# Designing a minibinder against an F420-dependent oxidoreductase

The target is a TIGR03618 family F420-dependent PPOX class oxidoreductase from a Dehalococcoidia bacterium. Its binding site spans strands, helices and loops, combining a hydrophobic patch with several basic side chains.

Target sequence: MAELSEDARHLLEEPNLASFVTLMKDGTPHVTPTWVDHDGTHVLINTVVGHQKALNVERNKHVAVMVMDRSNGGRYVQVRGRVVEIIGGQVAFDSIEKLSQKYRGASYPRREGEERLMLKILPEHITGQGGGRGRGGSRWGQAS

Starting binder, 64 residues: DKEKEEIRAQIQELIDENEGKMTKKQKAAVKAYLEVLKKPKTANQAFYVLLEVISIFDDDFEFL

In silico complex, binder last:
């Protein structure tokens, strides 16, 4: 298990778009942009029952999340880990509502028949490039 | 700004292209997102609305 650094938490808290990677049945990657949050320990992704990424994680818990600073592409974090919990109902809706306020500045408009899922992702490996301007010094392969 | 207006125009075009083809659920979702569209302060916030409207009409499109 790897812990989210302060810099990683800041990237996840800011309205940066995430790339979420799951594995198709044949083992090939599926990647889409999405919103992201964290609870201090887990990376949180919200999706919908029936979406390809939801089907993929039901079968294979191994995932990756990459978040890149929207104003500085050299500042990013990659989290490789596992979905340890999939939560529906009010918890999932509260999560997408929080994300909607963060990214869109408005409430999430509930859609009839839509079943939201919150994916709790436990980080296993965290890599990224820090936010130090003019210093360089990526810390590739550093985890926990 | 101009970028936000372009995004709004794209959303309206998607709605117009699907006029007469929408299910009751799609109509309700479109109405809800048009209300959300009144609030974005930035082009990026408006762009996220566009992505959700696309997902209403394209089953192969996943954003959230």
């Amino acid at each position: 298990m790897a812990e989210l650094s302060e810099d990683a938490r800041h990237l996840l808290e800011e309205p940066n778009l995430a790339s979420f990677v799951t594995l198709m049945k044949d083992g090939t990657p599926h990647v889409t942009p999405t919103w992201v949050d964290h609870d201090g320990t887990h990376v949180l992704i919200n999706t919908v029952v029936g979406h390809q990424k939801a089907l993929n994680v039901e079968r294979n818990k191994h995932v990756a999340v990459m978040v890149m600073d929207r104003s500085n592409g050299g500042r990013y974090v990659q989290v490789r880990g596992r979905v340890v919990e999939i939560i529906g109902g009010q918890v999932a809706f509260d999560s997408i509502e929080k994300l909607s306020q963060k990214y869109r500045g408005a409430s999430y408009p509930r859609r009839e028949g839509e079943e939201r899922l919150m994916l709790k992702i436990l980080p296993e490996h965290i890599t990224g490039q820090g936010g130090g301007r003019g210093r360089g010094g990526s810390r590739w392969g550093q985890a926990s | 700004d101009k970028e936000k207006e372009e995004i709004r125009a794209q959303i309206q075009e998607l709605i117009d292209e699907n006029e007469g083809k929408m299910t009751k659920k799609q109509k309700a979702a479109v109405k809800a997102y048009l209300e959300v569209l009144k609030k974005p302060k930035t082009a990026n916030q408006a762009f996220y609305v566009l992505l959700e409207v696309i997902s209403i009409f394209d089953d192969d499109f996943e954003f959230l």

All structures and outcomes here are computed by a structural model, so they are plausible but have not been checked by measurement.

At the start, binder Tyr48, in the third helix, lies against target Leu17, Trp35 and Tyr103. In the binder's tail, Phe63 covers target Leu17 and Pro33 to Trp35, while the neighbouring Glu62 meets target His51, Gln52 and Lys53. Each mutant is compared with the working design, the best sequence up to that point.

## 1. K25S + Y48L

What happens when two binder side chains shrink?

Result: Predicted binding is reduced. Leu48 keeps target Leu17 and Tyr103 and adds Arg104, but misses Trp35. Ser25 only grazes target Glu112, where lysine rests more fully. Either loss could matter.

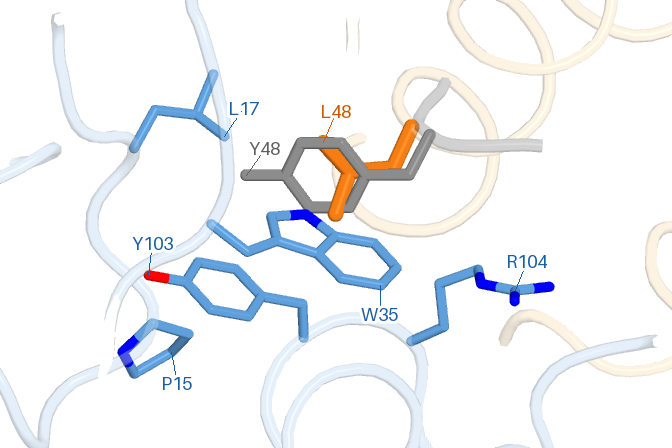
Y48L beside target Leu17, Trp35 and Tyr103, with the old side chain gray, the new one orange and target residues blue. Throughout, dashed lines are the polar contacts of just the one model drawn; the text follows the consensus of the predictions, so the two can differ.

## 2. Y48F + E62D

How do two conservative changes fare?

Result: The mutant is inferior by the score. It cannot be placed reliably on the target, so the cost of removing the tyrosine hydroxyl cannot be separated from that of shortening the acid.

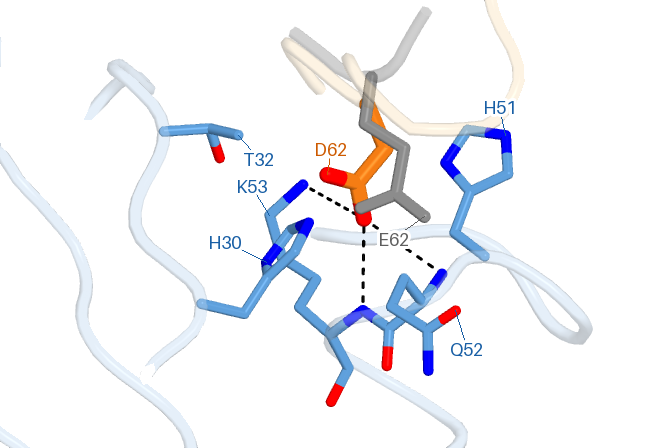
E62D near target His51, Gln52 and Lys53.

## 3. Y48K + V49P

What do lysine and proline do in the binder's third helix?

Result: Predicted binding is greatly reduced, and the binder's placement is uncertain. Lysine replaces a ring that lies on hydrophobic target residues, and proline may disturb the helix where valine meets target Arg104.

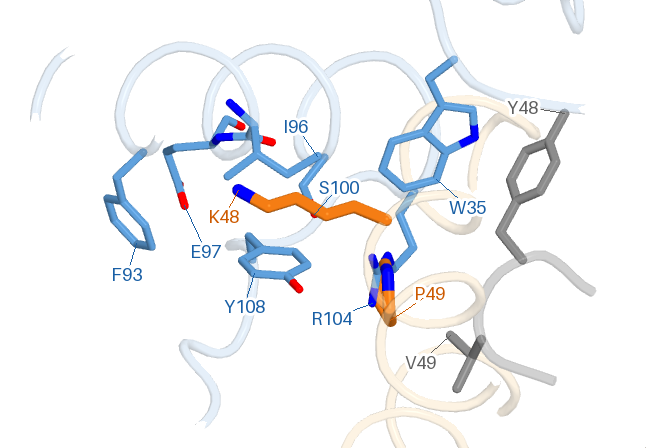
Y48K + V49P overlaid on the earlier pose, near target Trp35, Ile96 and Arg104.

## 4. Y48L + F63S

What if leucine and serine replace two aromatic residues?

Result: This mutant is far inferior by the score. No dependable arrangement emerges, plausibly because both rings that cover target Leu17 and Trp35 are gone.

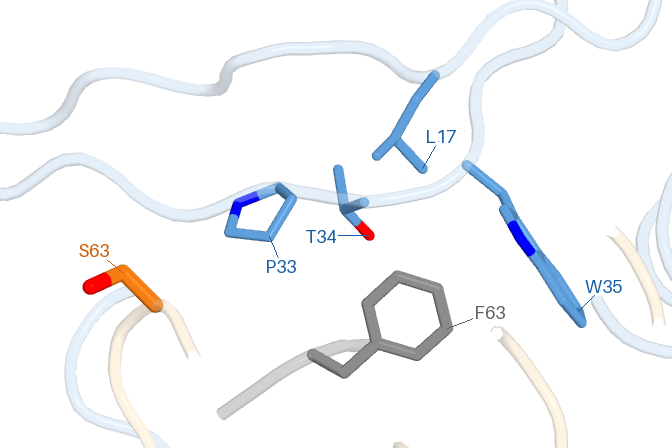
F63S overlaid on the earlier pose, with target Leu17, Pro33, Thr34 and Trp35.

## 5. K4L + L64N

What follows from a change near each end of the binder?

Result: Predicted binding is about unchanged, and the starting design stays. Asn64 remains against target Trp35 and adds hydrogen bonds to the target backbone, but binder Phe63 loses its bond to target Thr34. These may offset each other. Binder position 4 has no lasting contact.

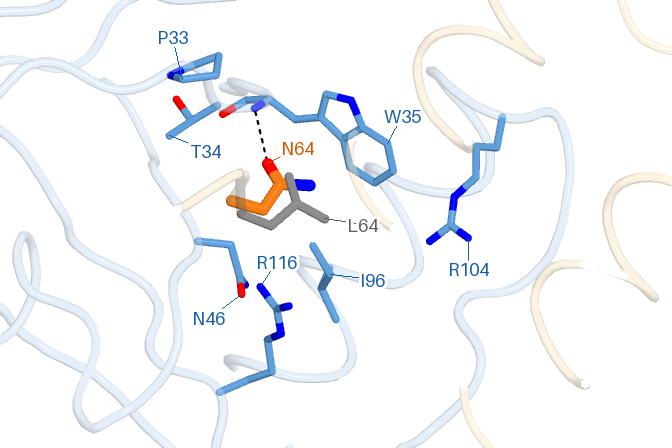
L64N among target Pro33, Thr34 and Trp35.

## 6. Y33E + L64P

How does an acid in the second helix fare alongside a terminal proline?

Result: The modelled interface improves, and both changes carry forward. Where tyrosine leans on target Pro109, Glu33 forms salt bridges with target Arg104 and Arg111. Pro64 gives up a backbone hydrogen bond to target His51 but touches Ile96 and Tyr108 as well as Trp35. Charge pairing and broader packing may both contribute.

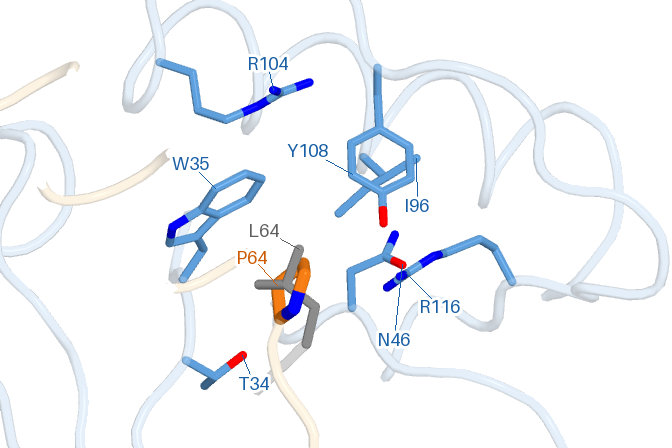
L64P with target Trp35, Ile96 and Tyr108.

## 7. A32G + N44E + D59K

What comes of a glycine and two altered charges?

Result: The score is about level, so none is kept. Glu44 trades a hydrogen bond to target Arg70 for a salt bridge, while Gly32 nearly loses target Pro109. Binder position 59 has no persistent contact either way.

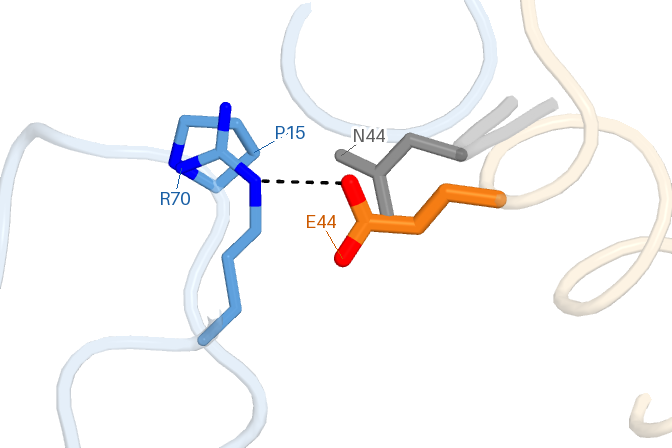
N44E beside target Pro15 and Arg70.

## 8. Y48L + I56E

What happens when Leu48 is paired with a new acid?

Result: The modelled interface deteriorates sharply. Leu48 loses the tyrosine's contact with target Trp35 and its hydrogen bonds to the backbone of target Pro15 and Leu17. Glu56 gains a salt bridge with target Arg111, showing that a new charge pair is no guarantee of improvement.

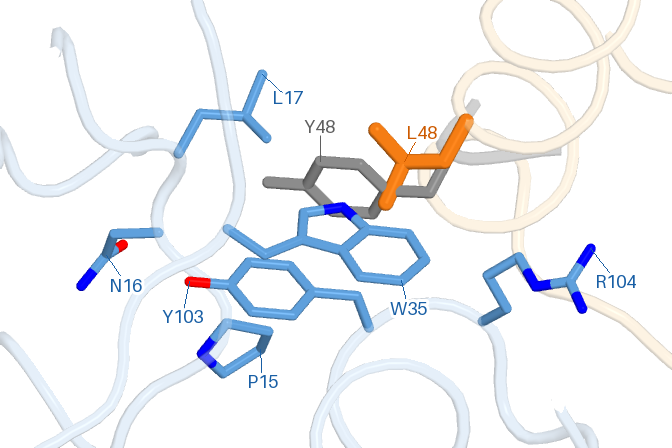
Y48L with target Pro15, Leu17, Trp35 and Tyr103.

## 9. N44Q + E62V

How about a longer amide in the helix and valine in the tail?

Result: Predicted binding is reduced. Val62 still touches target His51 but loses the glutamate's hydrogen bonds to the backbone of Gln52 and Lys53, which a nonpolar side chain cannot make. Gln44 shifts its hydrogen bond from target Arg70 to the Pro15 backbone.

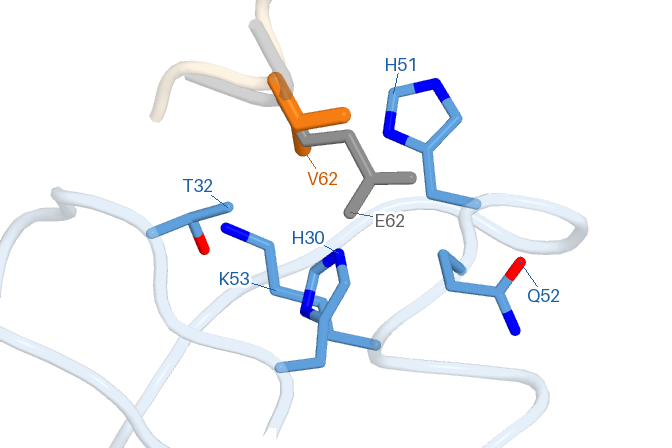
E62V near target His51, Gln52 and Lys53.

## 10. E17K + P40V

What is the effect of changing two binder residues that lack steady target contacts?

Result: The mutant is superior by the score and becomes the working design. Lys17 makes no lasting contact, and Val40 only brushes target Arg104. Binder Val36 and Tyr48 now lie against that arginine, while binder Lys41 loses its hydrogen bonds to the target. The binder loop may have resettled, but the contacts give no clear cause.

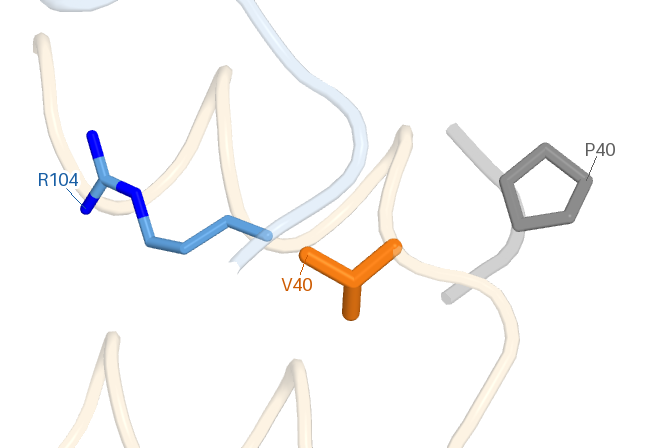
P40V near target Arg104, with the earlier binder overlaid on the new pose.

## 11. E6K + N44E + V53I

How does Glu44 fare with different companions?

Result: Predicted binding is improved, and all three changes are kept. Glu44 again replaces a hydrogen bond with a salt bridge to target Arg70, and binder positions 6 and 53 have no steady contacts. The same bridge appears in mutant 7 without a net gain, so it cannot take sole credit.

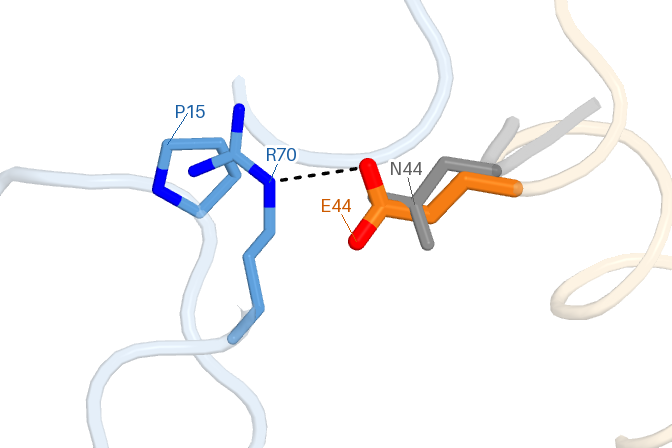
N44E with target Pro15 and Arg70.

## 12. E44R + P64N

What if that charge is reversed and the tail ends in asparagine?

Result: Predicted binding is essentially unchanged, and the working design stands. Arg44 puts a positive charge beside target Arg70 in place of the salt bridge. Asn64 keeps target Trp35 and Ile96 and adds hydrogen bonds to Trp35 and His51. Either the effects cancel or the bridge matters little.

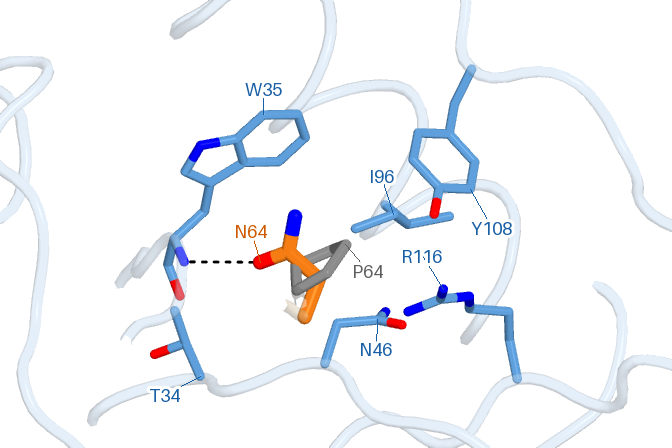
P64N near target Thr34, Trp35 and Ile96.

## 13. Y48R + E62N

How does the site respond to arginine and asparagine at these binder positions?

Result: By the score, the mutant is far inferior. Arg48 bonds to the backbone of target Pro15 but loses Trp35. Asn62 retains the glutamate's contacts, which suggests the missing ring is responsible, although the lost negative charge may also count.

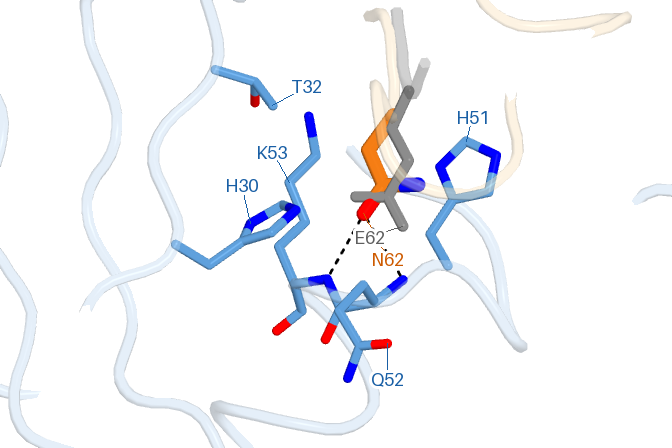
E62N beside target His51, Gln52 and Lys53.

## 14. A32I + F61L + E62A

What do three aliphatic replacements bring?

Result: The modelled interface deteriorates. Ile32 adds contact with target Arg111, and Leu61 with target Thr32. Ala62, however, loses the side-chain hydrogen bonds to the backbone of target Gln52 and Lys53, a likely cost shared with mutant 9.

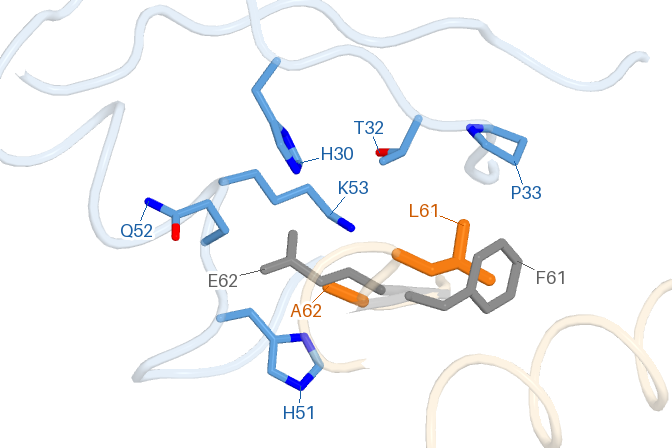
F61L + E62A with target Thr32, Pro33, His51 and Lys53.

## 15. V49I + F63I

What happens with isoleucine in both helix and tail?

Result: Predicted binding is greatly reduced. Ile63 still meets target Pro33, Thr34 and Trp35 but no longer reaches Leu17. Ile49, like valine, merely skims target Arg104, so losing the phenylalanine is the likelier cause.

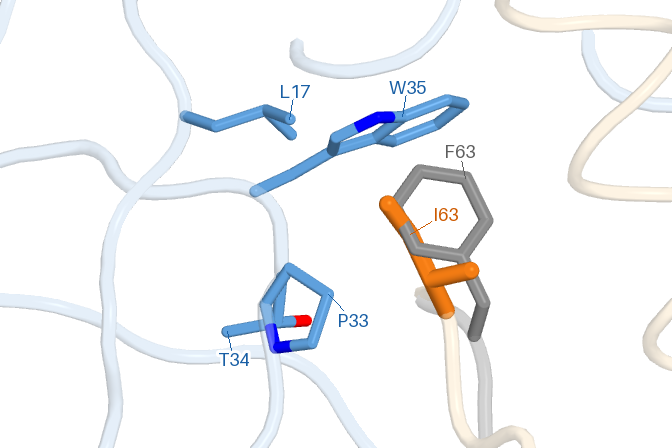
F63I with target Leu17, Pro33, Thr34 and Trp35.

## 16. A32G + F61Y

What comes of removing a methyl group and adding a hydroxyl?

Result: The two designs score about the same, and neither change is kept. Gly32 almost loses target Pro109, and Tyr61 has no steady hold on target Pro33. Both original contacts appear dispensable.

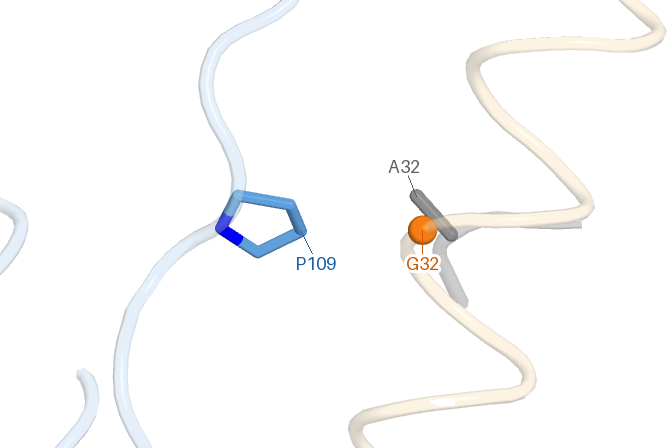
A32G beside target Pro109.

## 17. V40I + E52K + E62D

How do a larger loop residue, a charge reversal and a shorter acid combine?

Result: The modelled interface deteriorates markedly. Glu52's hydrogen bond to target Tyr108 and salt bridge with Arg111 disappear. Lys52 pairs with target Glu114 but sits near Arg111 and Arg116, which may repel it. Asp62 forms a salt bridge with target Lys53 yet loses Gln52, while Ile40 rests on target Arg104.

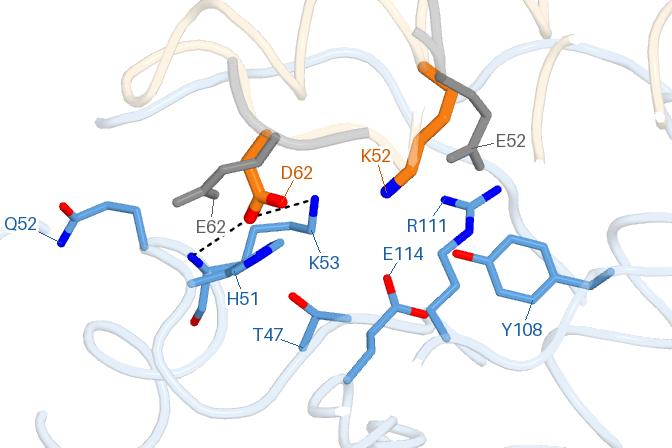
E52K + E62D with target Gln52, Lys53, Tyr108, Arg111 and Glu114.

## 18. E52P + F57I

What do proline and isoleucine do farther along the third helix?

Result: Predicted binding is improved, and both changes carry forward. Pro52 gives up the glutamate's bonds to target Tyr108 and Arg111, only grazing Arg104 and Arg111. Binder position 57 has no steady contact before or after. The backbone of binder Tyr48 gains a hydrogen bond to target Arg104, perhaps through a helix adjustment, but the contacts do not fully explain the gain.

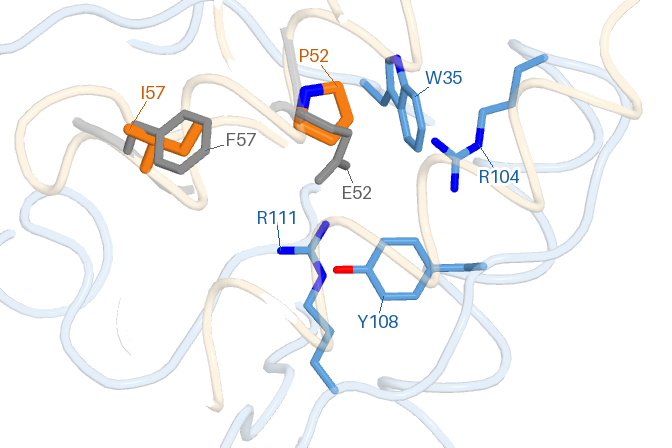
E52P + F57I with target Arg104, Tyr108 and Arg111.

## 19. K25R + Q45W

What happens when two contacting side chains grow?

Result: The mutant is far inferior by the score. Arg25 turns a packing contact with target Glu112 into a salt bridge, and Trp45 keeps target Arg104 while adding Gly105. These contacts do not account for the decline.

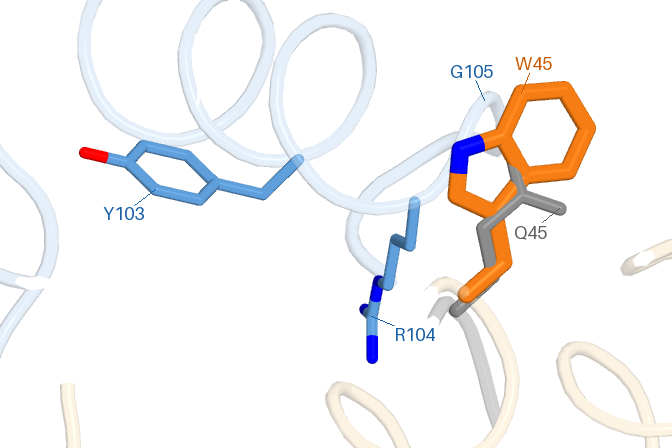
Q45W near target Tyr103, Arg104 and Gly105.

## What does this target want from a binder?

The best design is mutant 18, far superior to the start by the score and with a confidently modelled interface. It carries E6K + E17K + Y33E + P40V + N44E + E52P + V53I + F57I + L64P.

Final sequence: DKEKEKIRAQIQELIDKNEGKMTKKQKAAVKAELEVLKKVKTAEQAFYVLLPIISIIDDDFEFP

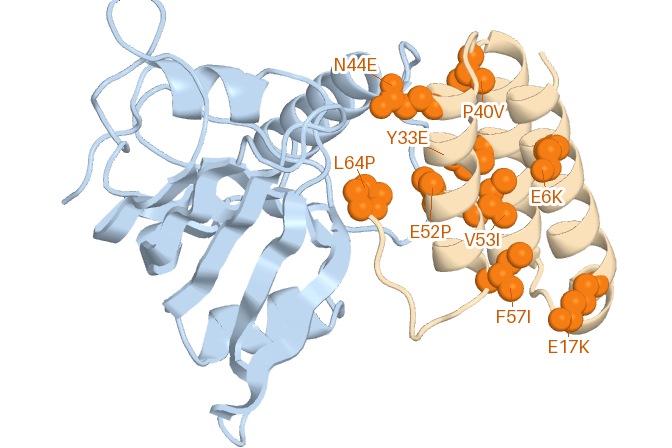
The final complex, with the target pale blue, the binder pale orange and side chains that differ from the start as orange spheres.

The predictions favor binder Tyr48 and Phe63 over target Leu17 and Trp35, and binder Glu62 against the backbone of target Gln52 and Lys53. Every mutant that replaces one of these three is inferior, even with a similar residue, although none is changed alone.

Around that core, the predictions favor acids facing target arginines: binder Glu33 at target Arg104 and Arg111 and, less certainly, binder Glu44 at target Arg70. Proline suits binder position 64, where asparagine also seems tolerated. Binder Val40 and Pro52 belong to improved designs despite little direct contact, and positions 32 and 61 appear permissive.

The predictions argue against removing either core ring or shortening or neutralizing binder Glu62. They also suggest caution with lysine at binder position 52, proline at 49, and the pair K25R + Q45W.